Target, a DUF1918 domain-containing protein from Streptomyces: MATDGIRSRITVDGEEFEVVQPPDSPGSYELTWVSGRDPQYGFAFRTHPPAPLGRAELEETVRDFLAQVDPATGYIE

Starting binder, a 115-residue nanobody: QVQLQESGGGLVQPGGSLRLSCAASGSRVRHTRVGWYRQPPGKQREWVATIINKGIEMYADSVKGRFAISRDNAKNTVYLQMNDLKPEDTAVYYCNARRGSGNSWGQGTQVTVSS

Predicted complex (target, then binder):
């Protein structure tokens, strides 16, 4: 990985995500749902005010994303 | 039951900007999940962005960095600022509100991006 921010992996409720935090962008997150039906599918999010999330808050945000997903398709419909 | 009305669509050249509005009545947007979806010509409706009751803004990968969702609780309105528009952003844009078991859609506003 270059100097393009922070990359990590998290598991939330049995679902695995790759997480990217872009450089100099506190509170901005880009997530790829690697355990989903389409492993390239994902989302980005931002906090207001811009501030990094703790682990519990990040997991809650991921749960809010998953709650929007239609389990029959694996996408937000 | 919440009622939603979209506005702000139109014709714009590639690289241009538009701001869509979703005016709500019958419920407070600060306590609901409000999202924008779009239906491109001949394609299924697809998710664009969601703002949740905690102020977290979520975006589909195709629009991140170009679109911004926001909420004005005093006006009971959610906005979608669309920048750096591309022909593939051409679609009817719908707002959606989820509240309890309710799921409400607006009537849509056409956005056309063409050279």
């Amino acid at each position: 990985m270059a100097t393009d921010g922070i990359r990590s992996r998290i598991t939330v409720d049995g679902e695995e995500f790759e997480v990217v935090q872009p450089p100099d962008s506190p509170g901005s997150y880009e997530l790829t749902w690697v355990s989903g039906r389409d492993p390239q599918y994902g989302f980005a999010f931002r906090t207001h005010p811009p501030a990094p999330l703790g682990r519990a808050e990040l997991e809650e945000t991921v749960r809010d994303f998953l709650a929007q997903v239609d389990p029959a398709t694996g996408y937000i419909e | 039951q919440v009622q939603l009305q979209e506005s702000g669509g139109g014709l714009v050249q590639p690289g241009g900007s538009l701001r869509l509005s979703c005016a709500a009545s019958g419920s407070r947007v600060r306590h609901t999940r409000v999202g924008w979806y779009r239906q491109p010509p001949g394609k299924q409706r697809e998710w664009v962005a969601t703002i949740i009751n905690k102020g977290i803004e979520m975006y589909a990968d195709s629009v991140k960095g170009r679109f911004a969702i926001s909420r004005d609780n005093a006006k009971n309105t959610v906005y979608l600022q669309m920048n750096d528009l591309k022909p593939e952003d051409t679609a009817v844009y719908y707002c959606n509100a989820r509240r309890g078991s309710g799921n409400s859609w607006g009537q849509g506003t056409q956005v056309t991006v063409s050279s």

The site on the target spans a strand (Gly42 to Arg46), a helical face (Glu60 to Gln68) and the C-terminal Ile76 and Glu77. The binder's CDR2 pairs with the strand and sets Met58 against target Phe43, Thr61, Asp64 and Phe65, while framework Tyr37 and Trp47 cover target Ile76. Numbering is sequential along each chain, with no antibody scheme. All structures and outcomes here are computed rather than measured. Each step is made on, and compared with, the parent sequence, meaning the best design so far.

The binder is first modified through I56S, and its predicted affinity falls sharply. In the parent sequence, Ile56 of CDR2 packs against target Phe45 and Thr47. The variant has no reliably modelled pose, plausibly because a small polar serine leaves that surface uncovered.

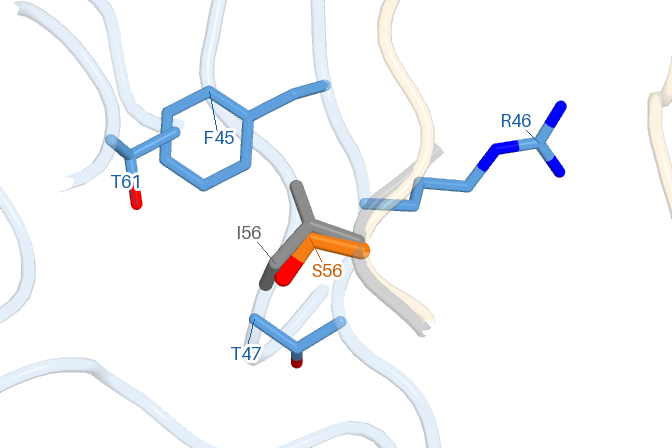
I56S overlaid on the parent pose near target Phe45 and Thr47, with the old side chain gray, the new one orange and target residues blue. Dashes in these pictures mark polar contacts in a single prediction; the text goes by what most predictions agree on, which may be fewer bonds.

With I56F, the computed affinity drops steeply. Phenylalanine stays hydrophobic, yet no dependable pose emerges. Its rigid ring may not fit where isoleucine meets target Phe45 and Thr47, which suggests that shape matters as well as greasiness.

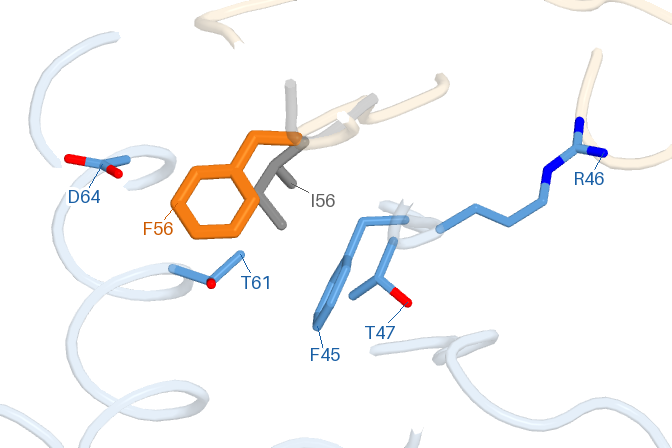
I56F overlaid on the parent pose beside target Phe45, Thr47 and Thr61.

For the R33Y, E57K, Y59F variant, the interface is predicted to bind far worse. Binder Arg33, in CDR1, rests on target Gln68, while binder Glu57 and Tyr59 make backbone hydrogen bonds to target Arg46 and Ala44. A lysine near that arginine could be repelled, but the pose is uncertain and no one mutation can be blamed.

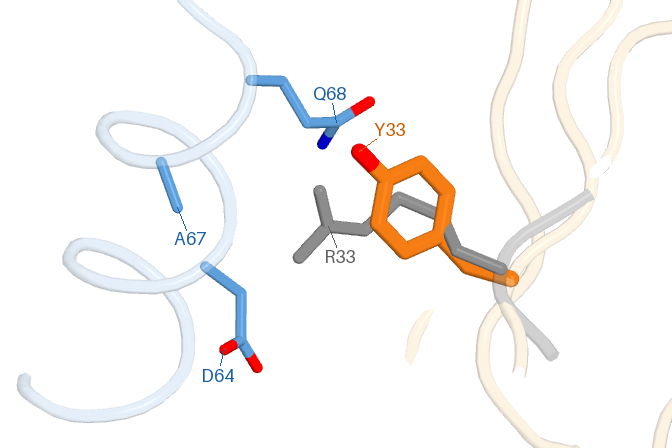
R33Y overlaid on the parent pose near target Asp64 and Gln68.

The combination E57Y, M58D, Y59W greatly impairs modelled binding. It rewrites the strand-pairing segment and leaves no convincing pose. Aspartate is a likely liability, since it puts a charge where binder Met58 lies against two target phenylalanines and the acidic Asp64, though it is not tested alone.

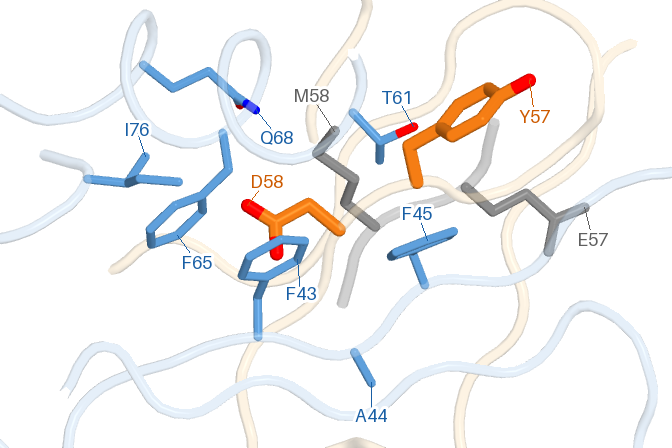
M58D and E57Y overlaid on the parent pose around target Phe43, Phe45 and Phe65.

Checked in silico, G55R looks like a wash. Binder Gly55 only grazes target Arg46 and His48, whereas arginine gains a backbone hydrogen bond to His48 and a salt bridge to the target's Glu57. Meanwhile binder Arg33, Lys54 and Ile56 lose their contacts with target Gln68, Glu60 and Thr47, respectively. Gains and losses appear to cancel, and the parent sequence stays.

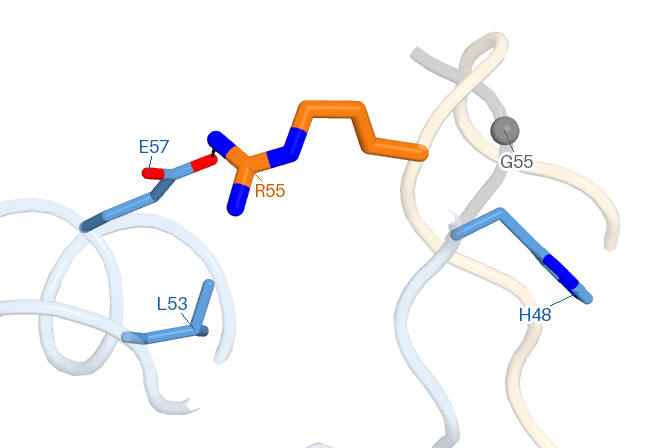
G55R with target His48, Leu53 and Glu57.

The next step introduces R33N, I56N and E57N, and predicted affinity falls a long way. The variant cannot be placed with confidence. A polar side chain at binder position 56, facing target Phe45, echoes the serine result, though the other two mutations may contribute.

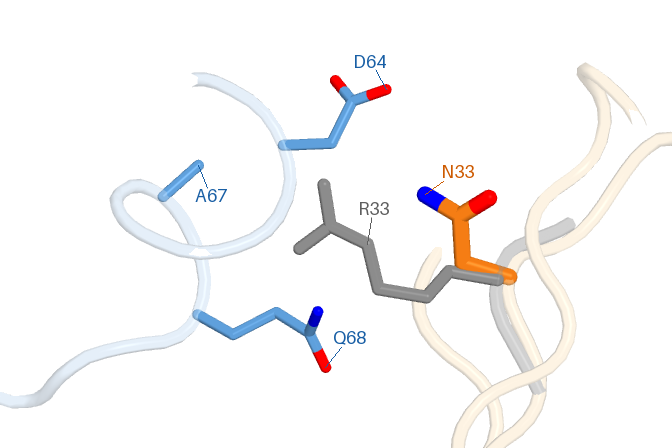
R33N overlaid on the parent pose near target Asp64 and Gln68.

With R33N, I56K and Y59H, the expected affinity declines heavily. Lysine brings a charge to the spot where Ile56 covers target Phe45, and histidine replaces the larger ring lying on target Ala44 and Arg46. Without a trustworthy pose, the effects cannot be separated.

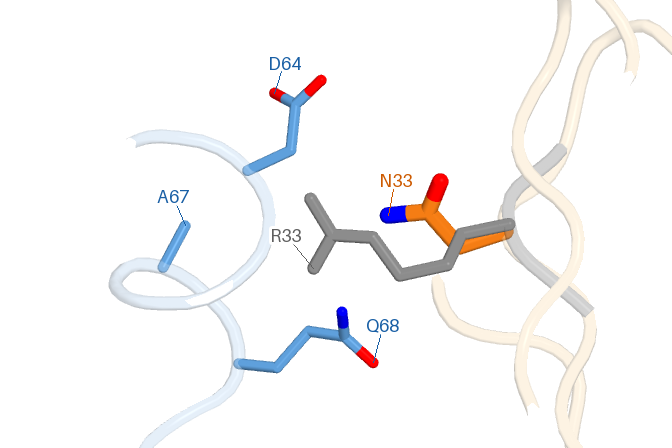
R33N overlaid on the parent pose beside target Asp64, Ala67 and Gln68.

The T50G, E57D, Y59L variant is modelled to bind worse. Glycine removes the hydroxyl-bearing side chain of binder Thr50, which hydrogen-bonds to and packs against target Gln68, and both strand-pairing residues get shorter. Any of these could matter, and the pose is again unresolved.

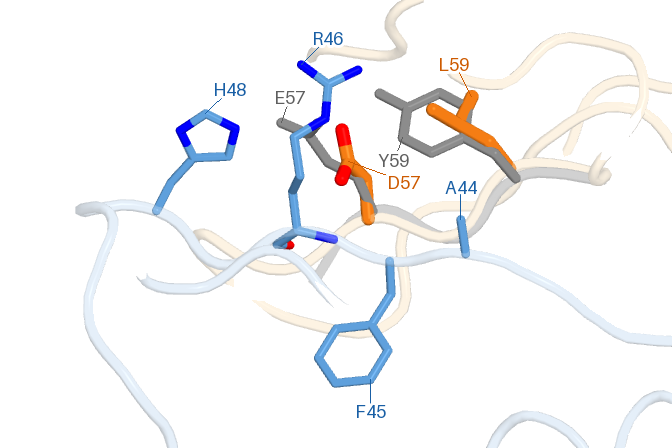
E57D and Y59L overlaid on the parent pose along target Ala44, Phe45 and Arg46.

I52V leaves predicted binding essentially unmoved. Binder Ile52 leans on target Asp64, and valine, one carbon shorter, hardly reaches it. That nonpolar contact with an acidic residue seems to be worth little. The mutation is not kept.

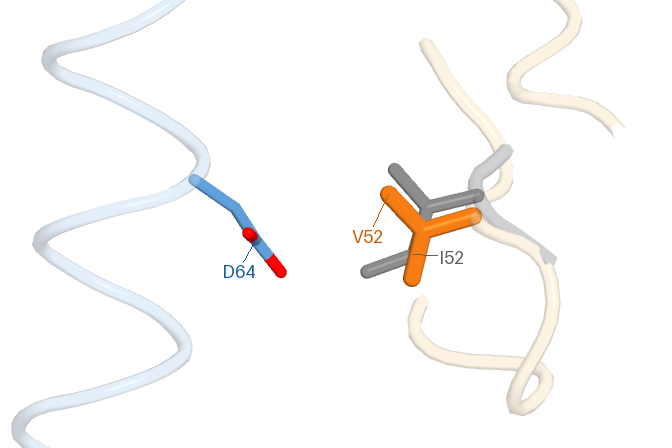
I52V next to target Asp64.

In silico, R33L, T50I and R98S together look like a major downgrade. Binder Arg33 and Thr50 both touch target Gln68, while Arg98 of CDR3 has no lasting contact. Isoleucine cannot supply threonine's side-chain hydrogen bond, which is one possible cause, but the model offers no firm pose.

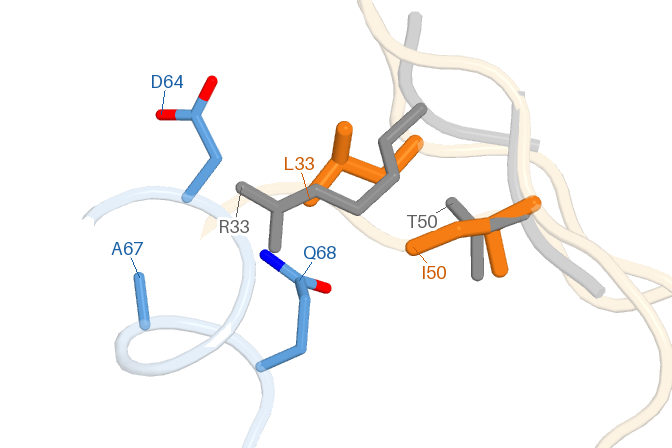
R33L and T50I near target Asp64 and Gln68.

The binder is next modified through R33L, R98L and N103R, and its computed affinity plunges. Of the three original residues, only Arg33 steadily touches the target, at Gln68, and the variant's placement is unreliable. This step and the previous one both replace Arg33 and Arg98, but neither isolates a cause.

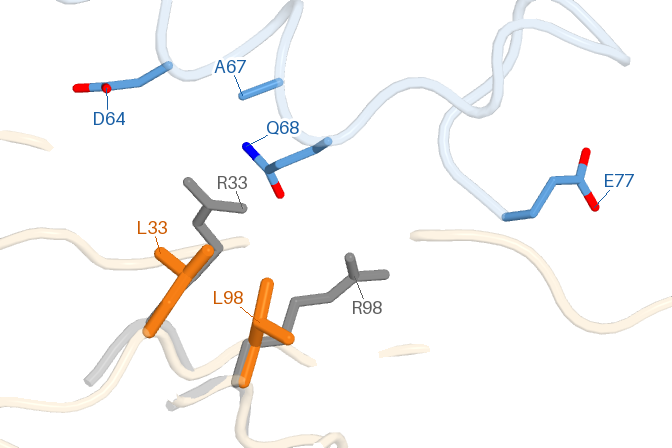
R33L and R98L overlaid on the parent pose with target Asp64, Gln68 and Glu77.

With H31D, predicted affinity rises sharply. Neither histidine nor aspartate at this CDR1 position holds a target contact, and the only shift is that binder Ile56 trades target Thr47 for Thr61. The contacts do not explain the gain, though an indirect effect on loop conformation is conceivable. H31D joins the parent sequence.

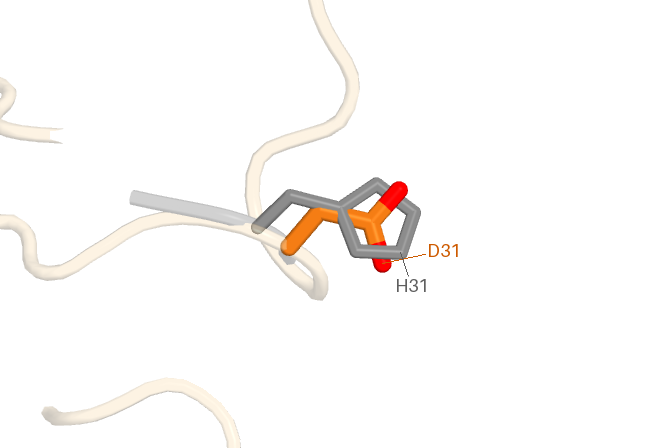
H31D, with no target residue close enough to be drawn.

For the R33L, V34T, I52T variant, the interface is predicted to bind better. Leu33 packs against both target Asp64 and Gln68, where arginine reached only Gln68. Thr52 settles onto Asp64, which isoleucine only brushes in this parent, and Thr34 makes no steady contact. Elsewhere, binder Lys54 adds packing on target Glu60, Arg98 reaches Gln68, and Ile56 returns from Thr61 to Thr47. A closer fit along the helix probably helps, but the credit belongs to the set, and all three are carried forward.

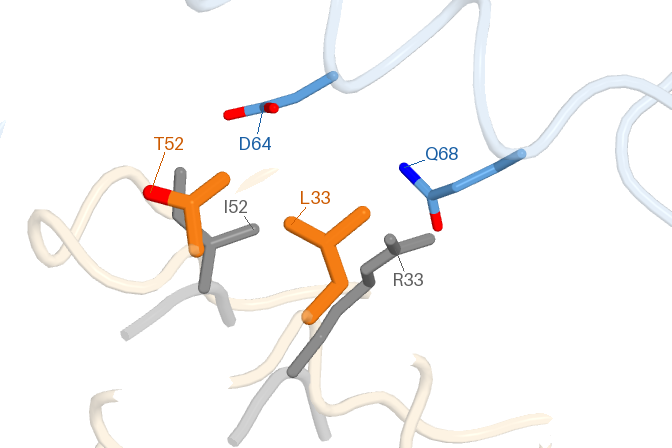
R33L and I52T against target Asp64 and Gln68.

The combination K54Q, I56P, Y59T severely weakens modelled binding. Glutamine cannot keep the salt bridge from binder Lys54 to target Glu60. Proline at 56 and threonine at 59 could also disturb the segment that pairs with the target strand. No credible pose is available to distinguish these possibilities.

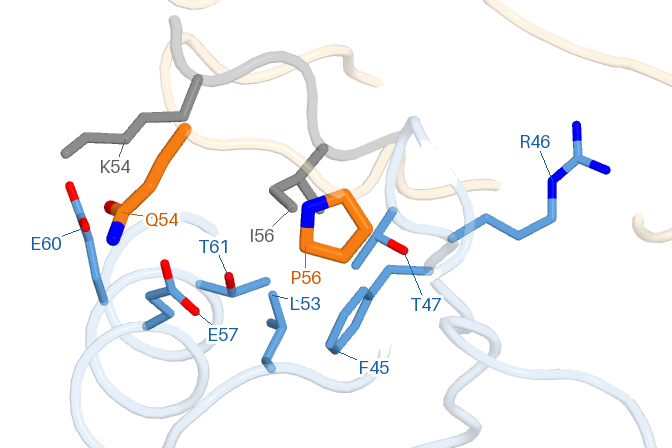
K54Q and I56P overlaid on the parent pose near target Phe45, Thr47 and Glu60.

Checked in silico, I56V looks like a downgrade. Valine keeps target Phe45 but no longer reaches Thr47, and binder Leu33 loses target Asp64. Taken with serine and phenylalanine, this suggests that the spot is closely matched to isoleucine's size and shape.

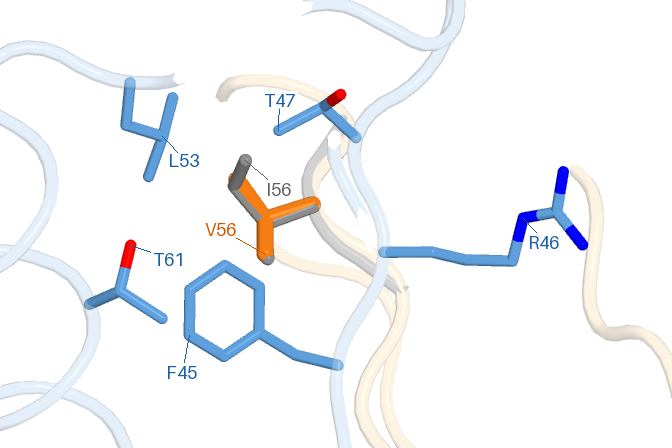
I56V beside target Phe45 and Thr47.

Y59E is the next mutation, and predicted affinity falls. Glutamate keeps the backbone hydrogen bond to target Ala44, packs against that residue and adds a salt bridge to target Arg46. The contacts alone therefore do not account for the loss. Perhaps an exposed ion pair repays too little for desolvation, or the tyrosine ring supports the binder's own fold.

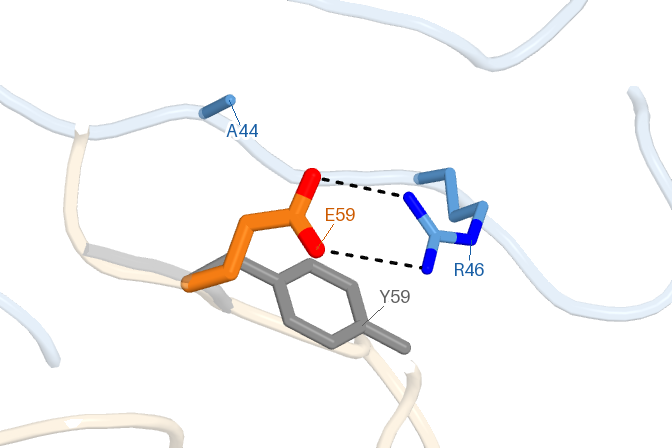
Y59E with target Ala44 and Arg46.

With R98M, the computed affinity stays about where it was. Methionine packs against target Gln68 as arginine does, suggesting that this contact needs a long side chain more than a charge. Binder Lys54 loses its packing on target Glu60, and the parent sequence keeps Arg98.

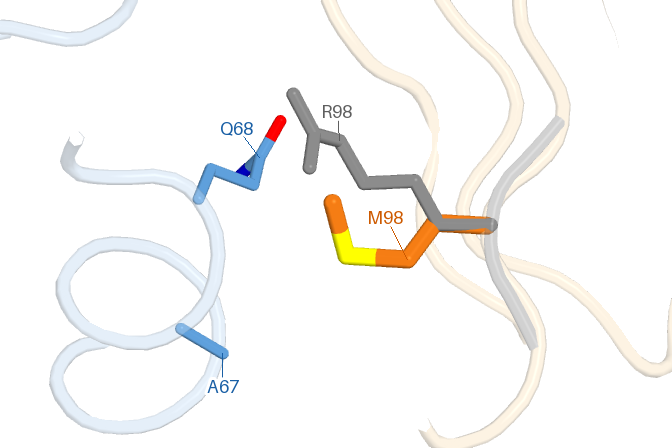
R98M near target Ala67 and Gln68.

The L33E, T52I, Y59W variant is expected to bind far worse. Glutamate puts a negative charge where Leu33 meets target Asp64, isoleucine undoes the threonine on that same aspartate, and tryptophan adds bulk by target Ala44. Repulsion is a reasonable guess, but the pose is doubtful and the mutations are confounded.

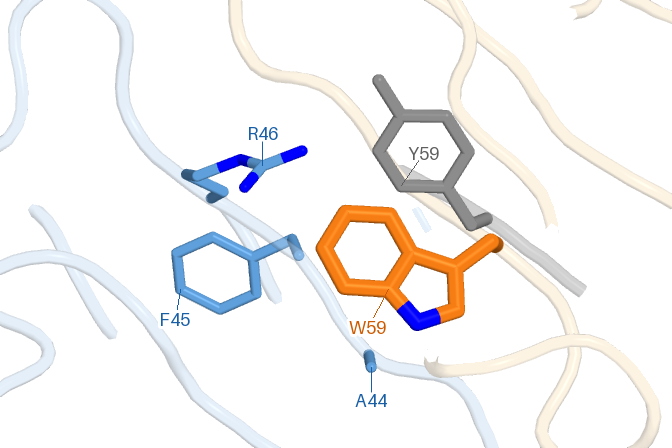
Y59W beside target Ala44, Phe45 and Arg46.

L33Y impairs predicted binding. Tyrosine packs on target Asp64 and gains a hydrogen bond to it, but gives up leucine's contact with Gln68. Binder Thr52 also loses Asp64, and Arg98 loses Gln68. The larger ring seems to disrupt more packing than its hydrogen bond is worth.

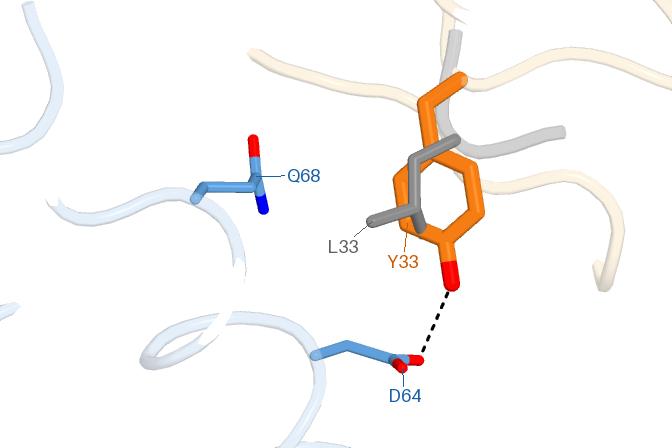
L33Y with target Asp64 and Gln68.

The best design overall carries H31D, R33L, V34T and I52T. It has a confidently modelled interface and is predicted to bind far better than the start.

Its sequence: QVQLQESGGGLVQPGGSLRLSCAASGSRVRDTLTGWYRQPPGKQREWVATITNKGIEMYADSVKGRFAISRDNAKNTVYLQMNDLKPEDTAVYYCNARRGSGNSWGQGTQVTVSS

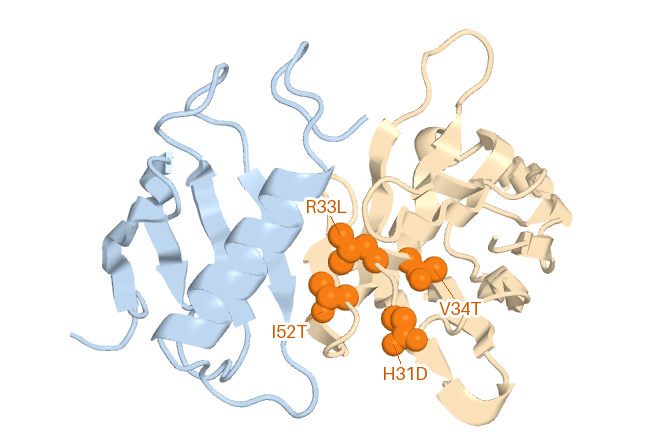
The whole final complex, target pale blue and binder pale orange, with side chains that differ from the start as orange spheres.

Against this target, the predictions favor a CDR2 whose Glu57 and Tyr59 pair by backbone with target Arg46 and Ala44, with Glu57 also forming a salt bridge to Arg46. Isoleucine at binder position 56, on target Phe45 and Thr47, is the clearest preference, since smaller, polar and aromatic replacements all fare worse. The best model also keeps the hydrophobic Met58, Trp47 and Tyr37 over the target's Phe43, Phe65 and Ile76 patch, and binder Lys54 and Lys64 paired with target Glu60 and Glu30, though none of these is tested alone.

Along target Asp64 and Gln68, the predictions favor compact leucine at binder position 33 and threonines at 50 and 52, with either arginine or methionine at 98. They also favor Asp31, for reasons the contacts do not reveal. They argue against tyrosine at 33, glutamate at 59, rewriting several CDR2 residues at once, and adding a polar bond at the expense of existing packing.